# Mutating a minibinder against a Yersinia DUF3757 protein

The target is a DUF3757 domain-containing protein from Yersinia.

Target sequence, possibly a single domain of the protein: MTTKLVALSLFLFSQYILADEKFSCPSKSEINHQQGVYTSNDGKWLGVSLGTENNGYINSFMHVIYIPYKNLDQKIGTLTSCKYSLEFGSVDMYFRDEDSLGDGGMYLSIEGEINWLKSPELLYGSEAYMCTATHTNQCILKRLTHDIVSAYKATF

Starting binder sequence: SDDDSIKEILKLRAEVIEFAMEYYKNIGKNDGDNVDELLEEFKEKLREVKELLKKKRKKDDDN

In silico complex, binder last:
Amino acid sequence: MTTKLVALSLFLFSQYILADEKFSCPSKSEINHQQGVYTSNDGKWLGVSLGTENNGYINSFMHVIYIPYKNLDQKIGTLTSCKYSLEFGSVDMYFRDEDSLGDGGMYLSIEGEINWLKSPELLYGSEAYMCTATHTNQCILKRLTHDIVSAYKATF
Amino acid sequence: SDDDSIKEILKLRAEVIEFAMEYYKNIGKNDGDNVDELLEEFKEKLREVKELLKKKRKKDDDN
């Protein structure tokens, strides 16, 4: 009885947390630039244009790429970067917060999300999914906590 | 003041490049082998930024 109640509570808790964390690339209106450095208004998205200090304003969102982690049954992964076209060239923007690096890195899911298409070619030797929707809020991911991912790994 | 602003921007560029390198190292650790060429591109960009920072520090020391 008690063991079944604990398992049910963990299941309900996991479902609740997973449903609450939408994640997407910043809209171009949220991105500022100065001398080749691109930053979001909240300071969490950072990019550097290649080659010059003066590649100009962001013209449009191009795409975002998701790569599933091999060791998590292809259901949990990460994104590489959010890519935007500039007046000259392009910039990749990377998400940075306290949890986005290391072995406990950023964990994302695209399960149940629309607009993600499997790339016909491998990227960096891995399967990849791409979202090329016109607006960044159409390329939605769900961010998972490290506790949720640890509980998921325990079912292997 | 302008020199200080340029130094701050160059430090931020280096920080972003270092973060991107770590990000791709984590992908390569989990997913396989094909990030080495990309990491070499980032290393070259980081070297360029560090050389610019070195020149700005030398200019300040000469004053």
């Amino acid at each position: 009885m008690t063991t079944k109640l604990v398992a049910l509570s963990l299941f309900l808790f996991s479902q609740y947390i997973l449903a609450d964390e939408k994640f997407s690339c910043p809209s171009k209106s949220e991105i500022n630039h100065q001398q080749g450095v691109y930053t979001s208004n909240d300071g969490k998205w950072l990019g550097v244009s290649l080659g010059t200090e003066n590649n100009g304003y962001i013209n449009s969102f191009m795409h975002v790429i998701y790569i599933p982690y091999k060791n998590l049954d292809q259901k949990i992964g990460t994104l590489t970067s959010c890519k935007y076209s500039l007046e000259f060239g392009s910039v990749d923007m990377y998400f940075r917060d306290e949890d986005s690096l290391g072995d406990g890195g950023m964990y994302l899911s695209i399960e149940g999300e629309i607009n993600w298409l499997k790339s016909p070619e491998l990227l960096y030797g891995s399967e990849a999914y791409m979202c090329t929707a016109t607006h960044t809020n159409q390329c939605i991911l769900k961010r998972l906590t490290h506790d949720i991912v640890s509980a998921y790994k325990a079912t292997f | 003041s302008d020199d200080d602003s340029i130094k701050e921007i160059l430090k931020l560029r280096a920080e972003v490049i270092e973060f991107a390198m770590e990000y791709y190292k984590n992908i390569g650790k989990n997913d396989g082998d094909n990030v080495d060429e990309l990491l070499e591109e980032f290393k070259e960009k980081l070297r360029e930024v560090k050389e610019l920072l070195k020149k700005k520090r030398k200019k300040d020391d000469d004053n």

All structures and binding changes here are computed predictions, not measurements.

## The binder's loop and early first helix

Does D31->E, in the binder's loop, impair binding to the target? No, predicted binding stays about level, and the starting design remains the current lead. Glutamate keeps the negative charge and reaches slightly farther. Neither version can be placed reliably on the target, so there are no contacts to compare.

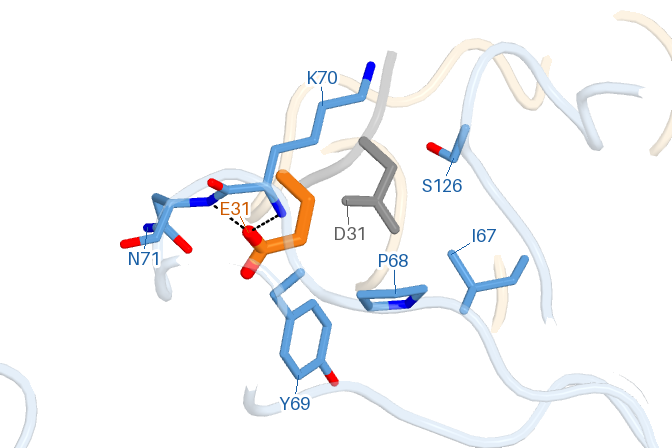
D31->E near target Y69, K70 and N71, with the old side chain gray, the new one orange and target residues blue. The close-ups each come from a single predicted structure, whose polar contacts are dashed; some don't hold up in repeat predictions, and the text doesn't count them.

Would R13->L, in the first helix, make the binder hold the target any differently? Yes, more weakly, by prediction. A long, positively charged side chain becomes a shorter hydrophobic one, but the binding arrangement is uncertain in both designs and offers no explanation. R13 stays.

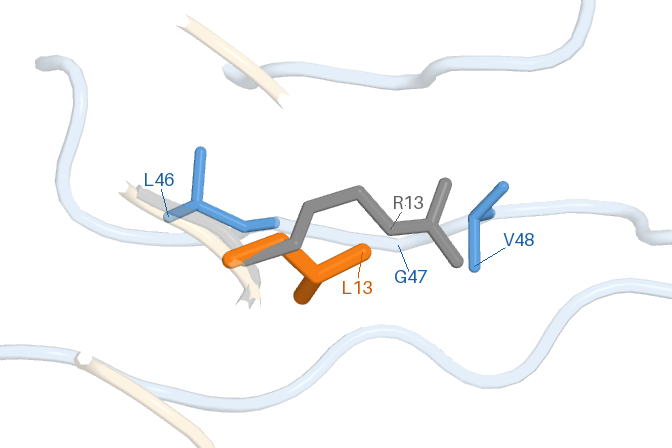
R13->L beside target L46, G47 and V48, with the old binder laid onto the new pose.

If a variant with L12->F in the same helix were built, would it beat the current lead? Probably not; it is expected to fall short. The position stays hydrophobic and gains a bulky ring. With the interface still unresolved, the cause is unclear, and L12 is kept.

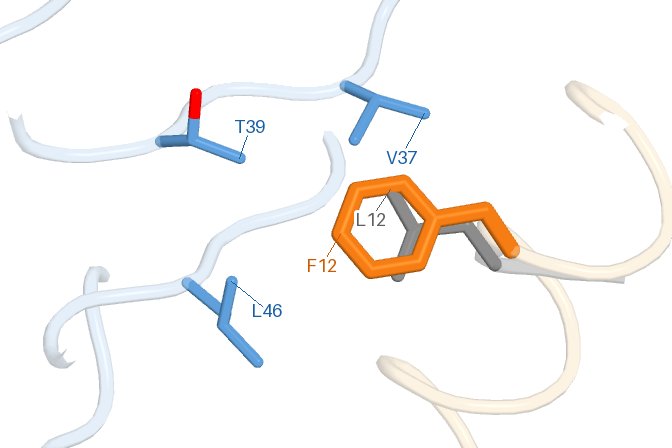
L12->F with target V37, T39 and L46.

Does the loop mutation D33->P impair binding? No, it greatly improves predicted binding, and this variant becomes the current lead. The binder now has a well-defined position, with its P33 resting against target I67 and Y124. Proline restricts the backbone and replaces a charge with a nonpolar ring, so it may both steady the loop and suit these hydrophobic neighbors. This step cannot separate the two effects.

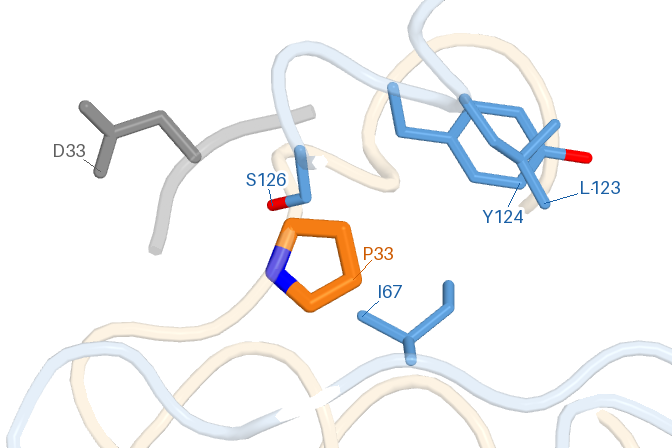
D33->P with target I67, L123, Y124 and S126, the old binder superimposed on the new pose.

## Around target Y124 and Y94

Would N34->H, next along the binder's loop, change binding relative to the current lead? Yes, modelled binding is weaker, so N34 stays. Either residue makes a backbone-to-backbone hydrogen bond with target Y124, and the differences lie elsewhere. Binder P33 loses contact with target Y124, binder Y24 moves its hydrogen bond from target Y94 to the backbone of target T80, and binder F42 shifts from target L50 to Y94. Histidine may alter how the loop and its neighbors sit.

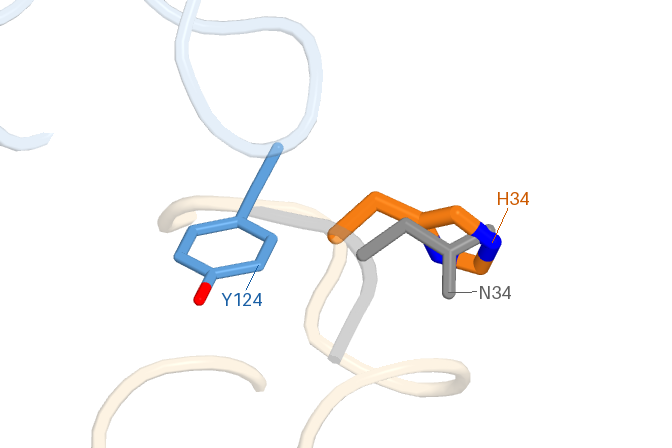
N34->H beside target Y124.

Assuming the first-helix variant Y23->R were made, would it outdo the current lead? Probably not; it is predicted to fall far short and is dropped. Binder Y23 hydrogen-bonds to the backbone of target L79 and lies against target Y94, L101 and M106. With arginine, the binder no longer has a dependable placement. A flexible, charged chain is probably a poor substitute for a ring among these largely nonpolar residues.

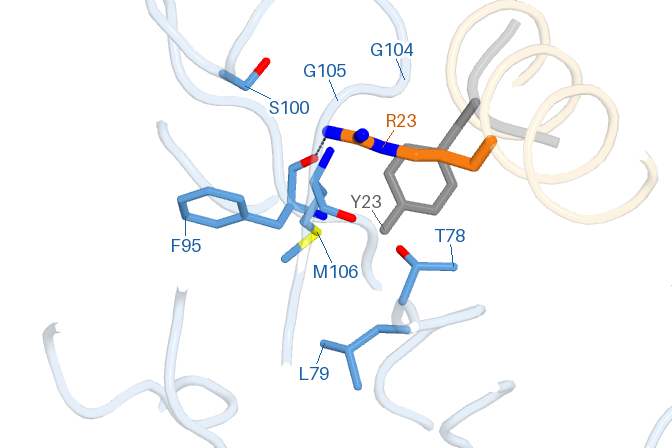
Y23->R with target T78, L79, F95 and M106.

Does G32->A, in the binder's loop, harm binding? Yes, severely in the prediction, and glycine is retained. Binder G32 only grazes target K70 and S126, yet adding a methyl group leaves the whole arrangement uncertain. Such faint contacts do not explain the loss. Glycine can adopt backbone angles that are costly for other residues, and the loop may need them.

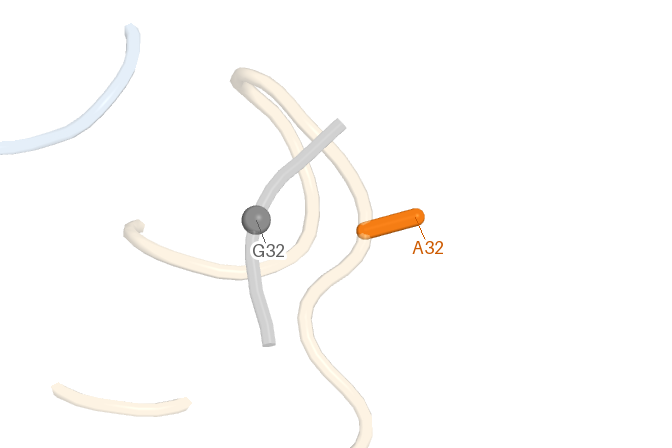
G32->A, with the variant laid onto the earlier design's pose and no target residue near enough to draw.

Would G32->L bind any differently from the current lead? Yes, it is computed to bind far more weakly, so G32 stays again. Leucine offers more hydrophobic surface, but the light touch on target K70 and S126 gives way to an unresolved interface. Since a small and a large side chain both fare badly, the likelier requirement is glycine's backbone freedom or its lack of any side chain.

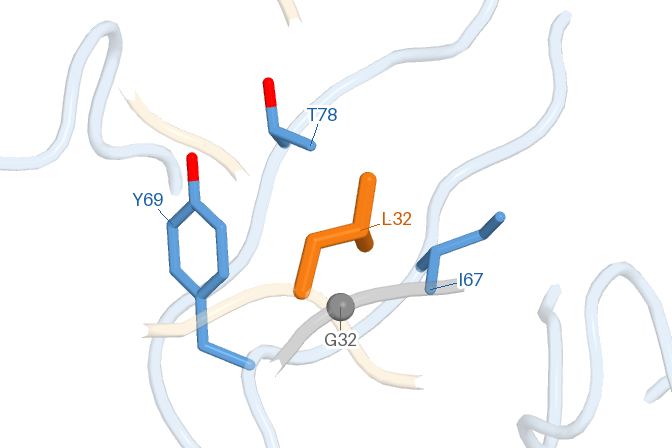
G32->L with target I67, Y69 and T78.

Would a binder built with A20->Y, in the first helix, beat the current lead? Probably not; its expected binding is far weaker, and it is set aside. Binder A20 sits directly against target Y94, whereas the tyrosine variant finds no convincing fit. Alanine probably lets the helix approach closely, leaving too little room for an aromatic ring.

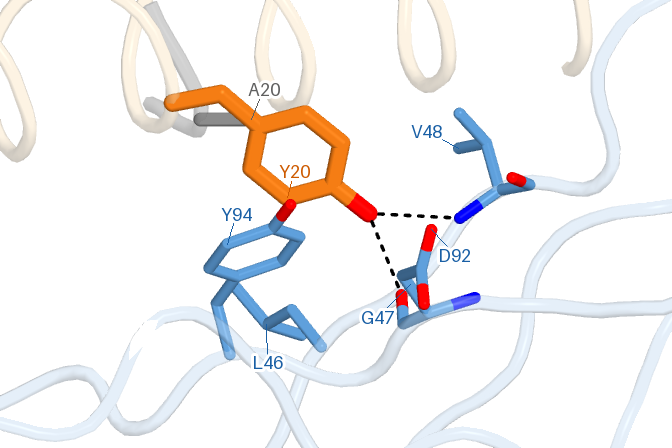
A20->Y among target L46, V48, D92 and Y94.

Does L38->S, in the binder's second helix, impair binding? No, predicted binding improves, and the mutation joins D33->P in the current lead. Binder L38 leans on target Y124, while serine only brushes it, and binder D31 also loses contact with target N71. These losses do not explain a gain. A small polar residue may give the nearby loop more room around target Y124, though that is conjecture.

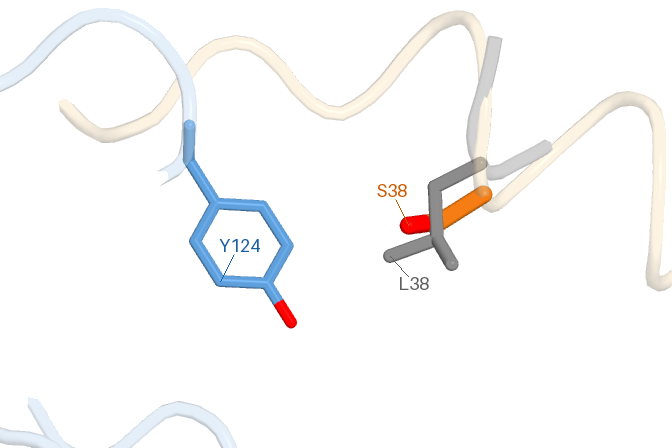
L38->S beside target Y124.

Would F19->L, in the first helix, alter how well the binder holds the target? Yes, the modelled hold is weaker, and F19 is kept. The binder's phenylalanine touches target L46, Y94, F95, R96 and L101, of which leucine reaches only L46 and R96. Binder Y23 also parts from target L101. Hydrophobic character alone seems insufficient here, probably because it takes a broad ring to span this patch.

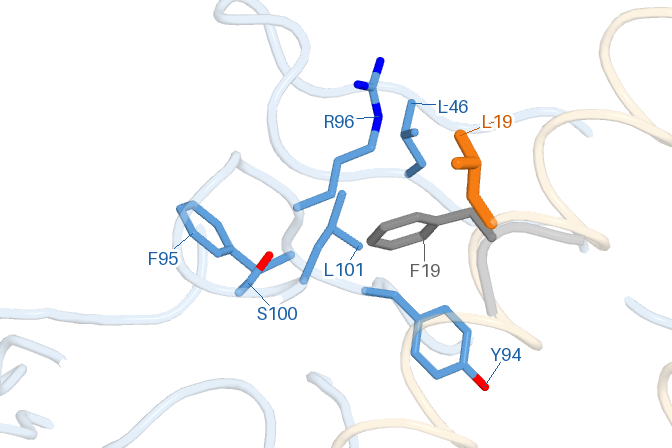
F19->L with target L46, Y94, F95, R96 and L101.

Supposing Y24->L were built into the first helix, would it surpass the current lead? Most likely, yes: predicted binding is stronger, and the current lead now carries it along with D33->P and L38->S. Leucine keeps the contact with target Y94 but gives up the hydrogen bond that binder Y24 makes at this stage with target Y124. Meanwhile, binder I9 meets target V37, and the backbone of binder I27 gains a hydrogen bond to target Y69. The smaller side chain may let the helix settle better along its length.

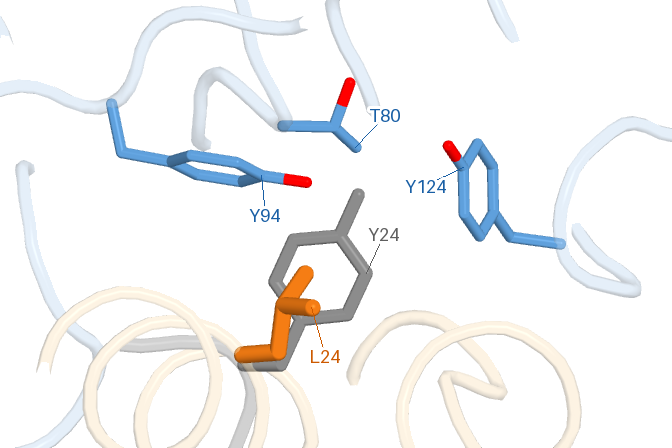
Y24->L with target T80, Y94 and Y124.

## The first helix along target V37 and V48

Does binder mutation I17->Y weaken binding? No, computed binding is essentially unchanged, and the current lead keeps I17. Tyrosine preserves the contact with target V48, reaches target L50 and hydrogen-bonds to the backbone of target S49. Binder R13 bonds to that backbone too, while binder P33 and E41 pick up target T78 and L50, respectively. However, binder I9 loses target V37. The changes may offset one another, and added contacts need not mean a better design.

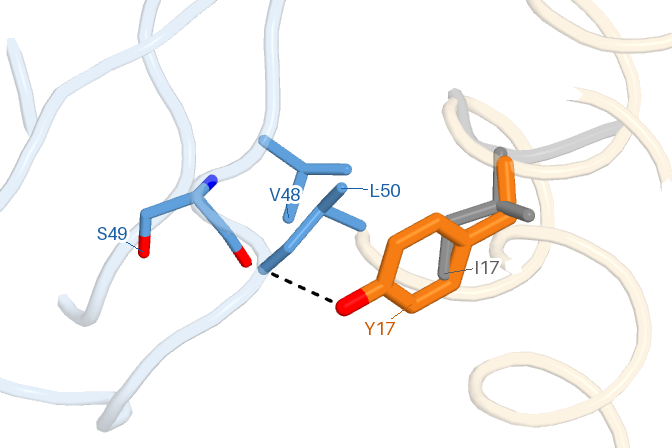
I17->Y beside target V48, S49 and L50.

Would V16->D leave the binder binding any differently from the current lead? Yes, far more weakly according to the prediction, so it is discarded. Binder V16 nestles against the target strand at L46, G47 and V48, and with aspartate no reliable complex emerges. Burying a charge on this nonpolar surface is probably costly, and aspartate is also a poor helix former.

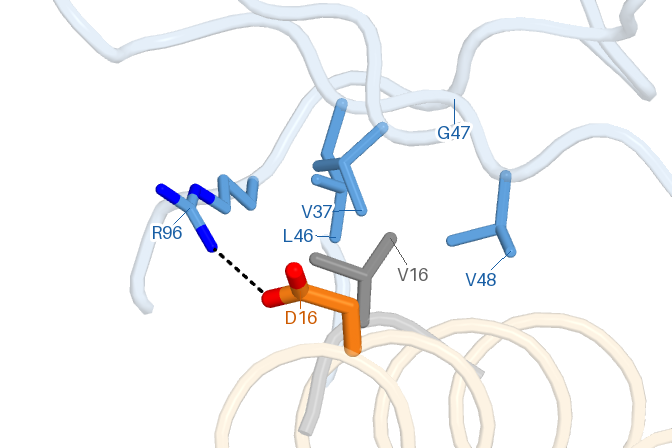
V16->D with target V37, L46, G47, V48 and R96.

If the binder were made with L12->T, would it beat the current lead? Probably not; they are predicted to be about even, and L12 stays. Threonine still touches target V37, plausibly through its methyl group. Binder Y23 gains contact with target M106 and binder P33 with target T78, while binder I9 loses target V37. The position appears to tolerate a smaller, more polar residue, whereas the bulkier phenylalanine fares worse in the starting design.

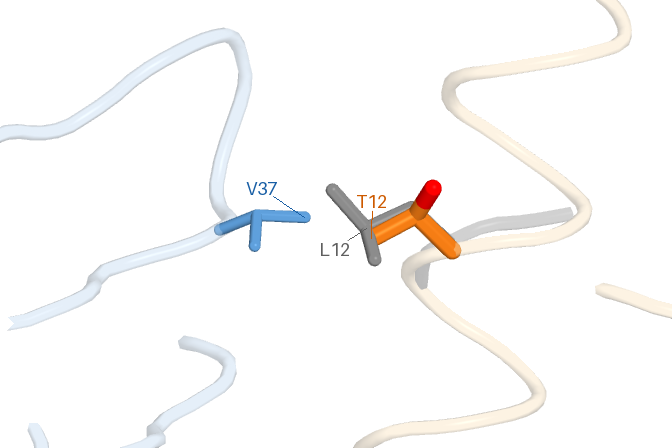
L12->T beside target V37.

## The first helix beside target L101

Does E22->M in the binder impair binding? No, modelled binding is left intact, though without a gain the mutation is not carried forward. Both side chains lie against target L101, and binder Y23 trades its contact with that residue for target S100. The carbon portion of either long side chain may be enough, with the charge mattering little.

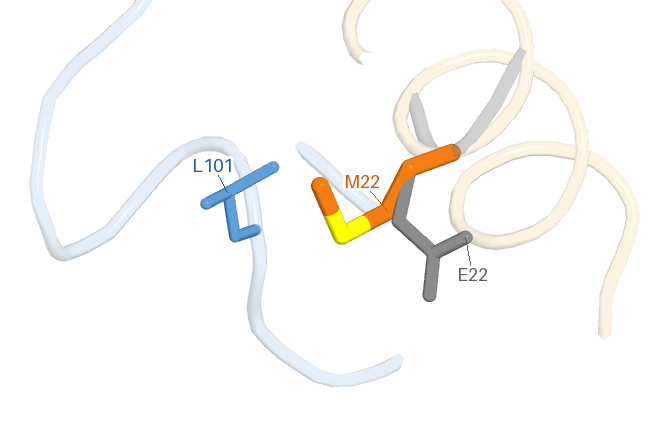
E22->M beside target L101.

Would Y23->R, now in a binder that also has S38 and L24, bind differently from the current lead? Yes, it is again predicted to bind far more weakly, and Y23 stays. In this step arginine has a defined position, touching target Y94 and hydrogen-bonding to target T78. However, it lacks tyrosine's bond to the target L79 backbone and its contact with target L101. Binder F19 and E22 also lose target L101, and binder I9 loses target V37. This suggests that the tyrosine supports its neighbors' packing as well as its own.

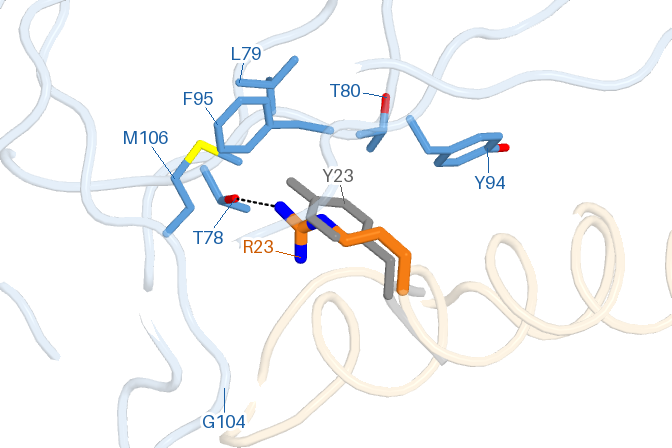
Y23->R with target T78, L79, T80, Y94 and M106.

## The interface as a whole

The best design carries D33->P, L38->S and Y24->L. It is predicted to bind far better than the starting design, with a confidently modelled interface.

Its sequence: SDDDSIKEILKLRAEVIEFAMEYLKNIGKNDGPNVDESLEEFKEKLREVKELLKKKRKKDDDN

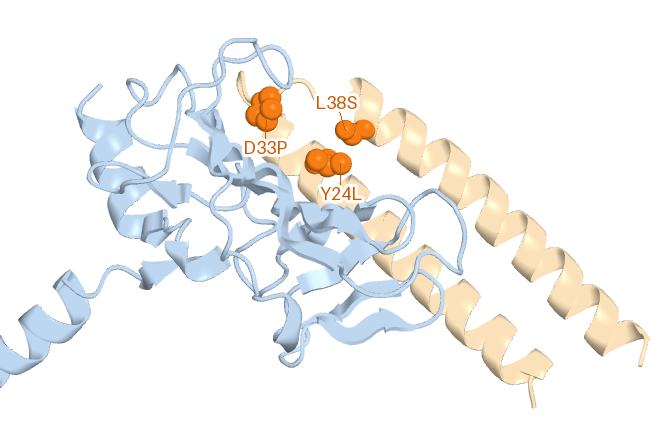
The whole final complex, with the target pale blue, the binder pale orange and the side chains that differ from the start as orange spheres.

The predictions favor a first helix that presents a mostly hydrophobic face to the target's strands. On the binder, that means nonpolar V16 against target L46 to V48, aromatic F19 reaching from target L46 to L101, and small A20 and aliphatic L24 against target Y94. Binder Y23 supplies both a ring for packing and a hydrogen bond to the target L79 backbone. Binder I9, N26, I27, F42 and K45 extend the interface, though no step tests them directly.

In the binder's loop, the predictions favor glycine at 32, proline at 33 against target I67 and Y124, and asparagine over histidine at 34. Nearby, they prefer serine to leucine at 38. Binder positions 12, 17, 22 and 31 each accept a replacement without clear benefit, although 31 is tested only before the interface is defined.

The binder changes they disfavor most are a charge at 16 or 23, a large ring at 20 and a side chain at 32. Losing the ring at 19 also carries a predicted cost, as do phenylalanine at 12 and leucine at 13 in the starting design.